Engineer: The target is a thioredoxin-like domain protein from Enterobacterales: MKTGFMSSLLALLVLGAANSSFALTPEKSVKEIADHLEELKPITWVAPAEKYHLVVFIDNQCSYCSDVVKHVQHYTDAGLTMSFLTVAPASIRDSVIEDMARVWCSGLPRESLRMAMEGFLPDNDSTPACQHTIVQQSELAHRVGIEVTPVMVVMQPTPVVFTGNVKPEYILNTLGK

The starting design is a 79-residue minibinder: MTFEELWKKAEKYKPEFKEIAKKAKNKKELRELLEKMPIYKELRPYAKRPKYLVVLFYNLVIEVISYEEDDRLFKGDDQ

Predicted starting complex, target first:
Amino acid sequence: MKTGFMSSLLALLVLGAANSSFALTPEKSVKEIADHLEELKPITWVAPAEKYHLVVFIDNQCSYCSDVVKHVQHYTDAGLTMSFLTVAPASIRDSVIEDMARVWCSGLPRESLRMAMEGFLPDNDSTPACQHTIVQQSELAHRVGIEVTPVMVVMQPTPVVFTGNVKPEYILNTLGK
Amino acid sequence: MTFEELWKKAEKYKPEFKEIAKKAKNKKELRELLEKMPIYKELRPYAKRPKYLVVLFYNLVIEVISYEEDDRLFKGDDQ
């Protein structure tokens, strides 16, 4: 990184010691996600030759999200491990929580997610425990400022965020690989 | 038959899905060819809704085709 940028970042870190209780930087957002990721039980497709790990925030009524999930193998073949979490927008919150709880607790979560994005929910119950998992995912998303879907967060110390159904080649070109 | 059982039975036909996708010119033709498969006819009575099984098959096709074939068959085109 250029000296001017690193100097600006270091100055923010110094001021951040004074402001840390109220400031949420991109680096703190990635750390917040990383610290909770395993307990949030993301639905993950692992890249065979992983170059990057993306956490992708979605809901089941989002057509761009449907495109990403439908074609998730294009991302993993390109070296992008894809971990999905739900964010429930306020206007459709109860519907998204109810529906996605069925997905997360199904016997085949990855396959169920792909079908759910096409409007075909799995046949298991939307239990309160499964709904709680989705609520925790959505609360994390809101804490880090995610209000739209899909959003892809690159899990690395220098965070990069993509909004929309951005294609694998664009992601790799942006990240330099 | 549960969703898991349907998926596991259908996924055994990935080699056939790959060959059919090479022949199909667009999504409409792909659907027609998939619906003619003996396995589609076998599984159809267990699908709860008319489009359920073909969408399940589309997801399996997408797992085995090239990016160029995906663009030809699925990129915003239901023909």

How does it sit?

Analyst: Every structure and binding effect here is predicted by computation, not measured. The binder's helix 1 rests against target Leu108, Glu111 and Met115. Its helix 4 runs across target Phe120, Met115 and Arg114, and its helix 5 meets target His71 and His74.

Engineer: Take E4K, K51R, I62E and Y67H. Glu4 hydrogen-bonds to target Gly107's backbone, Lys51 grazes target Phe120, Ile62 touches target Lys70 and His71, and Tyr67 lies on target His74. Tighter, looser or the same?

Analyst: Predicted about the same, so the starting design remains our template, the best so far. Lys4 loses the hydrogen bond, and binder Asp70 loses target His71. However, Glu62 forms a salt bridge with target Arg114, Arg51 settles on Phe120, and His67 keeps His74. Gains and losses may cancel.

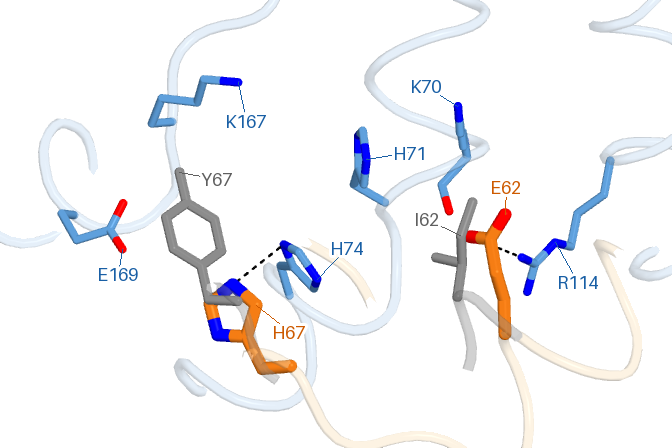
Y67H and I62E near target Lys70, His71, His74 and Arg114, with old side chains gray, new ones orange and target residues blue. The close-ups each come from a single predicted structure, whose polar contacts are dashed; the discussion ignores those that don't recur across predictions.

Engineer: Trp7 lies against target Glu111 and Met115, and Asp70 hydrogen-bonds to both target histidines. Could W7R with D70A boost binding?

Analyst: No, predicted binding falls sharply, and no reliable pose emerges. Arginine puts a charge beside nonpolar methionine, and alanine's side chain cannot hydrogen-bond. Either could be responsible.

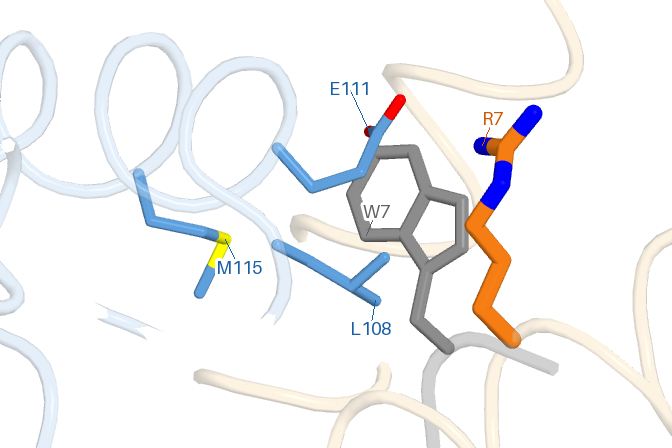
W7R beside target Leu108, Glu111 and Met115.

Engineer: Arg49 touches target Phe120, while Asp78 has no lasting contact. Is R49E with D78Q an improvement?

Analyst: Yes, a predicted improvement, and it becomes the template. Glu49 still touches Phe120, and Gln78 reaches target Asp67. Removing a negative charge near that aspartate may help, though the two changes cannot be separated.

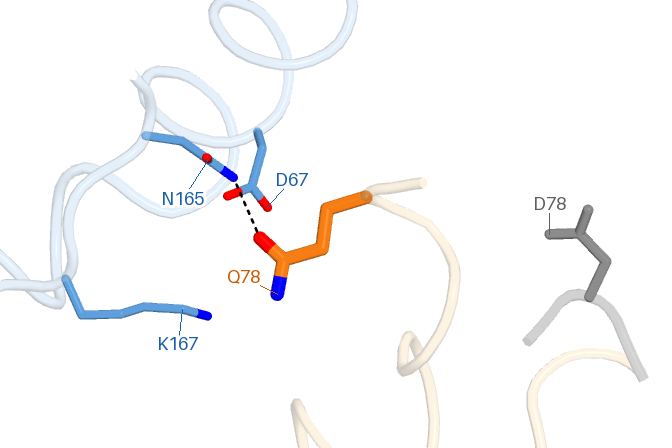
D78Q near target Asp67, Asn165 and Lys167, with the old binder laid onto the new pose.

Engineer: How do F3Y, E49Y, K51V and I62S change affinity? Phe3 contacts target Glu111, Ser112, Met115 and Asp123. Glu49 and Lys51 flank target Phe120, and Ile62 touches target Lys70.

Analyst: They are predicted to lower it greatly, leaving no trustworthy pose. Tyrosine's hydroxyl may fit poorly at position 3, and valine and serine shorten contacting side chains, but no single cause stands out.

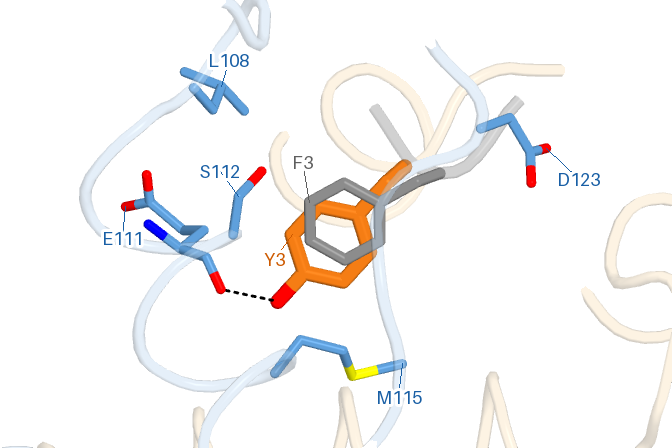
F3Y among target Leu108, Glu111, Ser112, Met115 and Asp123.

Engineer: Give a verdict on E4A with D70E. Glu4 holds target Gly107 and Leu108, and Asp70 bridges the target histidines.

Analyst: Much looser, by prediction. Ala4 keeps only Leu108, Glu70 holds His71 but loses His74, and binder Asp77 loses a salt bridge to target Lys70. The E4K variant gave up the Gly107 bond without net cost, so I suspect glutamate's extra length at position 70.

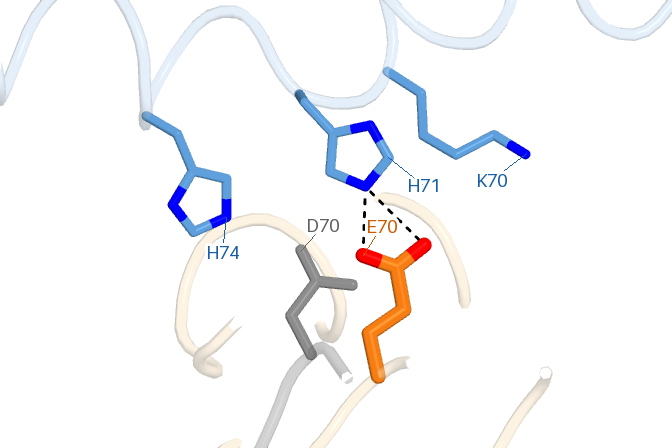
D70E beside target Lys70, His71 and His74.

Engineer: Could E4K with V55D strengthen binding? Glu4 has its Gly107 bond, and Val55 nestles against target Met115, Glu118 and Phe120.

Analyst: No, computed binding drops steeply. Lys4 touches only target Leu108, and Asp55 only Phe120. Since E4K appeared in a neutral variant, V55D is the likelier cause: it puts a negative charge on a greasy patch, next to the already negative Glu118.

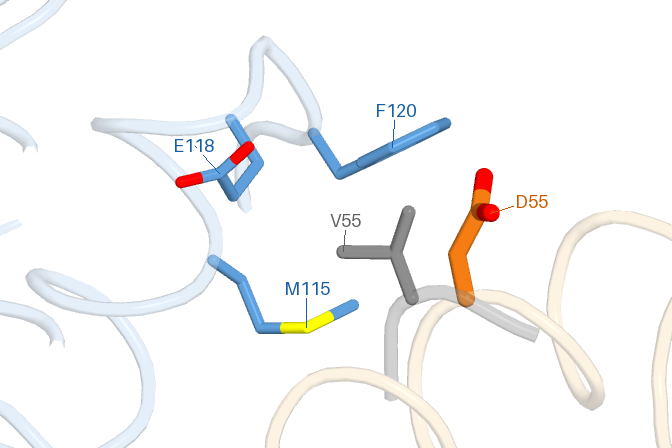
V55D against target Met115, Glu118 and Phe120.

Engineer: Does F3I with E4V improve things? Phe3 spans target Glu111, Ser112 and Met115, while Glu4 sits on target Gly107 and Leu108.

Analyst: No, a large predicted regression. Of those contacts, Ile3 retains only Met115 and Val4 only Leu108. Hydrophobicity alone seems insufficient at position 3, where a flat ring covers more surface, although E4V may contribute.

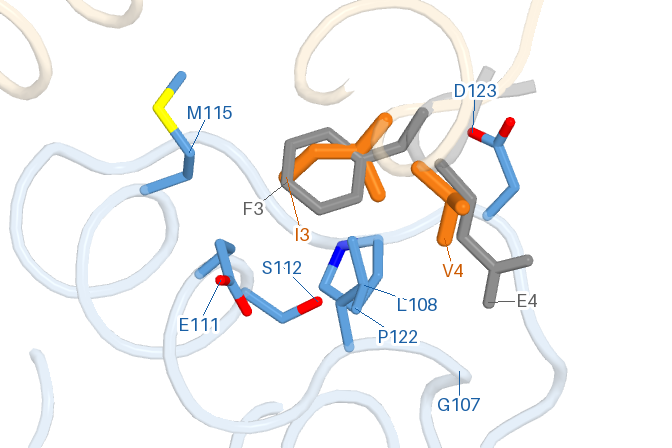
F3I and E4V near target Gly107, Leu108, Glu111, Ser112 and Met115.

Engineer: How do L6Q, Y13H, N59L and S66D change affinity? Of the old residues, only Asn59 steadily contacts the target, at Arg114, including a backbone hydrogen bond.

Analyst: They are predicted to raise it, and this becomes the template. Leu59 keeps that bond and adds packing against target Lys70 and Met115, while the other three stay off the interface. Leucine plausibly suits methionine and the nonpolar stems of lysine and arginine, though it isn't tested alone.

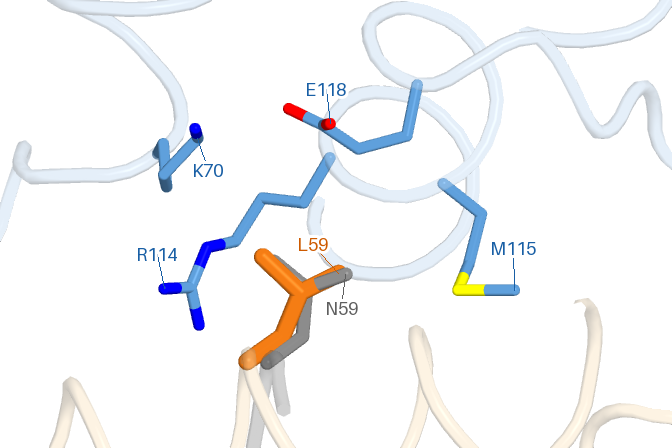
N59L among target Lys70, Arg114, Met115 and Glu118.

Engineer: Val64 has no regular target contact, and Tyr67 now touches target His74, Pro168 and Glu169. Your verdict on V64A with Y67K?

Analyst: Tighter in the prediction, so both carry forward. Ala64 stays clear of the target, and Lys67 touches just His74. Binder Trp7 gains target Leu108, while Leu59 loses its backbone bond. These contacts don't readily explain the gain.

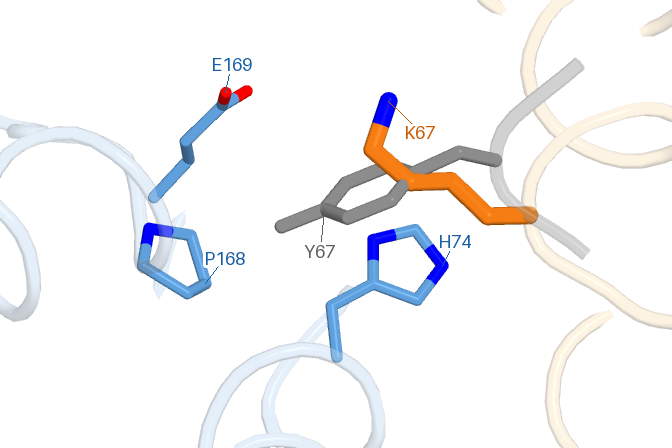
Y67K near target His74, Pro168 and Glu169.

Engineer: Tyr52 covers target Met115 and Phe120, and Leu59 lies among target Lys70, Arg114 and Met115. Could Y52P with L59A boost binding?

Analyst: No, it is expected to reduce binding. Pro52 keeps only Phe120, and Ala59 scarcely reaches Arg114. Both withdraw from Met115, which probably costs nonpolar packing, and proline may also disturb helix 4.

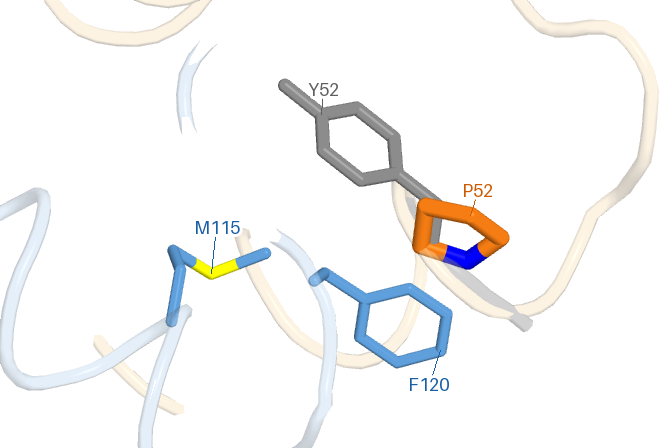
Y52P beside target Met115 and Phe120.

Engineer: Is K8A with K51R an improvement? Lys8 leans on target Leu108, and Lys51 on target Phe120.

Analyst: No, predicted binding is roughly unchanged, and the template stays. Ala8 lets go of Leu108, which binder Phe3 picks up. Arg51 keeps Phe120 and hydrogen-bonds to target Glu118's backbone. Both positions seem to have some latitude.

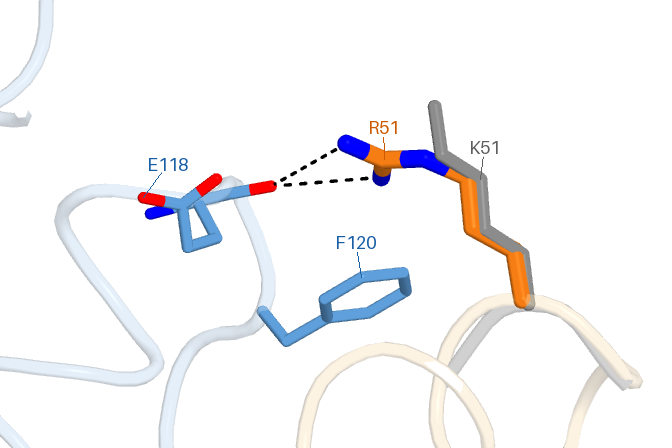
K51R near target Glu118 and Phe120.

Engineer: Lys67 rests on target His74, and Asp70 hydrogen-bonds to it and to target His71. How does K67D with D70F change affinity?

Analyst: The prediction is far lower, without a dependable pose. Phenylalanine is bulky and cannot make those hydrogen bonds, which fits the other losses involving position 70. Reversing the charge at 67 could also hurt.

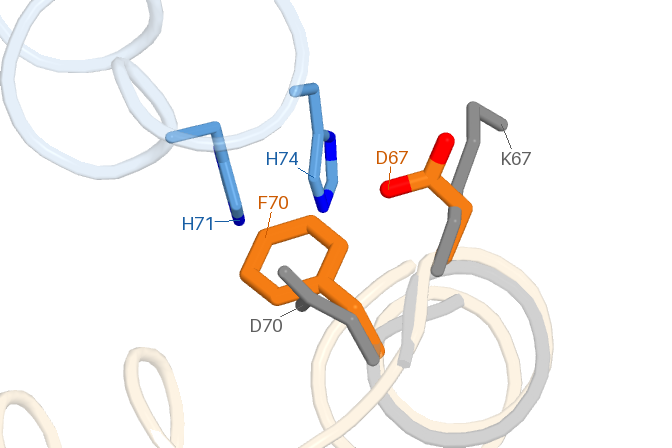
D70F and K67D near target His71 and His74, with the variant laid onto the earlier design's pose.

Engineer: Give a verdict on T2N, E4L, L59E and E63Q. Thr2 brushes target Asp123, and Glu4 bonds to target Gly107. Leu59 contacts target Lys70, Arg114 and Met115, and Glu63 forms a salt bridge with Arg114.

Analyst: Predicted much looser, with no convincing placement on the target. Glutamine gives up the charge pairing, and Glu59 brings charge beside Met115. Both are plausible costs, but four changes share the result.

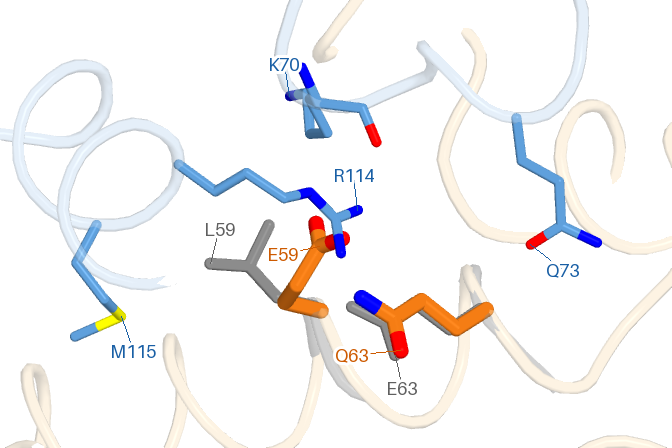
L59E and E63Q near target Lys70, Gln73, Arg114 and Met115, with the variant laid onto the earlier design's pose.

Engineer: Could K8F, L56F, L59V and K67Y boost binding? Lys8 touches target Leu108, Leu56 target Met115, and Lys67 target His74. Leu59 spans target Lys70, Arg114 and Met115.

Analyst: No, modelled binding weakens greatly. The new rings keep those partners, and Tyr67 even hydrogen-bonds to target Glu169. But Val59 no longer reaches Lys70, and binder Trp7 loses Met115. Perhaps the bulkier Phe56 disrupts the packing around that methionine.

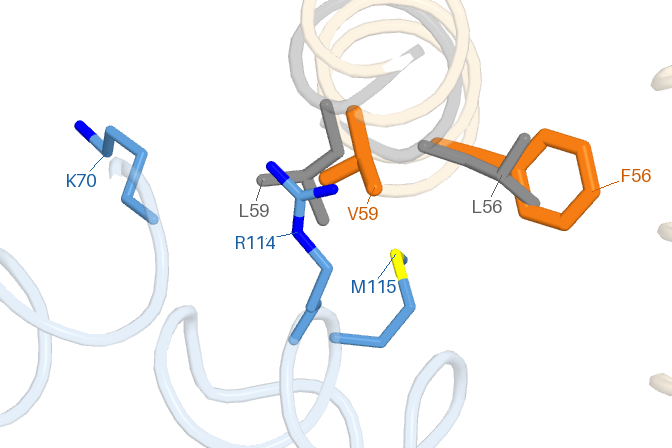
L59V and L56F near target Lys70, Arg114 and Met115.

Engineer: Does F3W with E49N improve binding? Phe3 covers target Glu111, Ser112 and Met115, and Glu49 touches target Phe120.

Analyst: No, a predicted regression. Trp3 keeps Glu111 and Ser112 but loses Met115, and the shorter Asn49 only skims Phe120. Both changes loosen contact with the nonpolar patch, which may explain it.

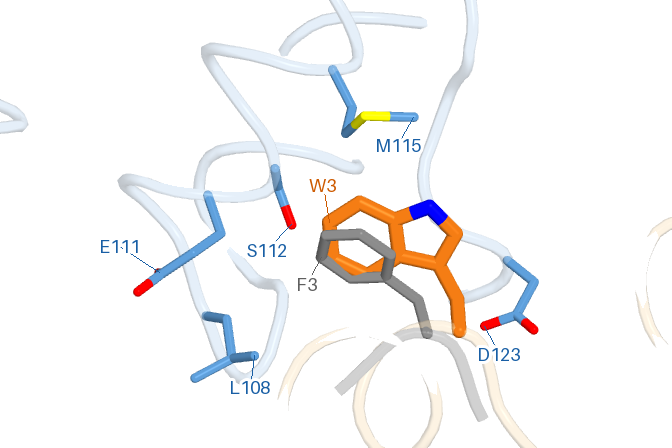
F3W among target Leu108, Glu111, Ser112, Met115 and Asp123.

Engineer: Which design is best overall?

Analyst: The template carrying L6Q, Y13H, R49E, N59L, V64A, S66D, Y67K and D78Q. It has a confidently modelled interface and is predicted to bind far better than the start: MTFEEQWKKAEKHKPEFKEIAKKAKNKKELRELLEKMPIYKELRPYAKEPKYLVVLFYLLVIEAIDKEEDDRLFKGDQQ

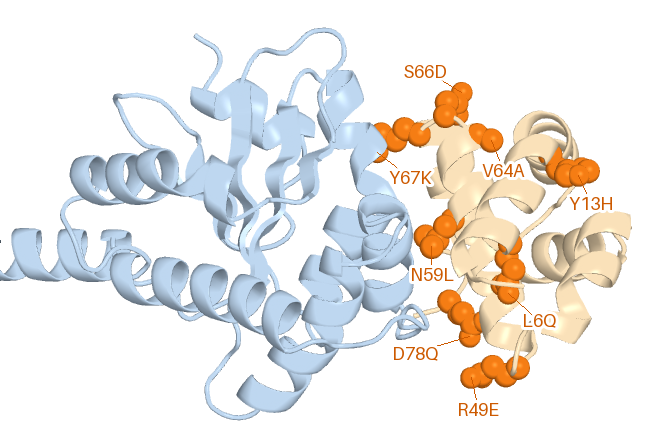
The final complex, with the target pale blue, the binder pale orange and side chains that differ from the start as orange spheres.

Engineer: What does this target want from a binder?

Analyst: The predictions favor close nonpolar packing around target Met115 and Phe120, supplied by binder Phe3, Trp7, Tyr52, Val55, Leu56 and Leu59. Alongside that, they favor a short hydrogen-bonding side chain, binder Asp70, at target His71 and His74, and an acidic one, binder Glu63, facing target Arg114. Binder positions 8, 51 and 67 appear more flexible, and Glu4's hydrogen bond can be spared in at least one setting.

They argue against putting charge at positions 7, 55 or 59, shortening Leu59, or replacing Phe3 or Asp70, even with similar residues. Every variant combines several changes, so each preference remains an inference.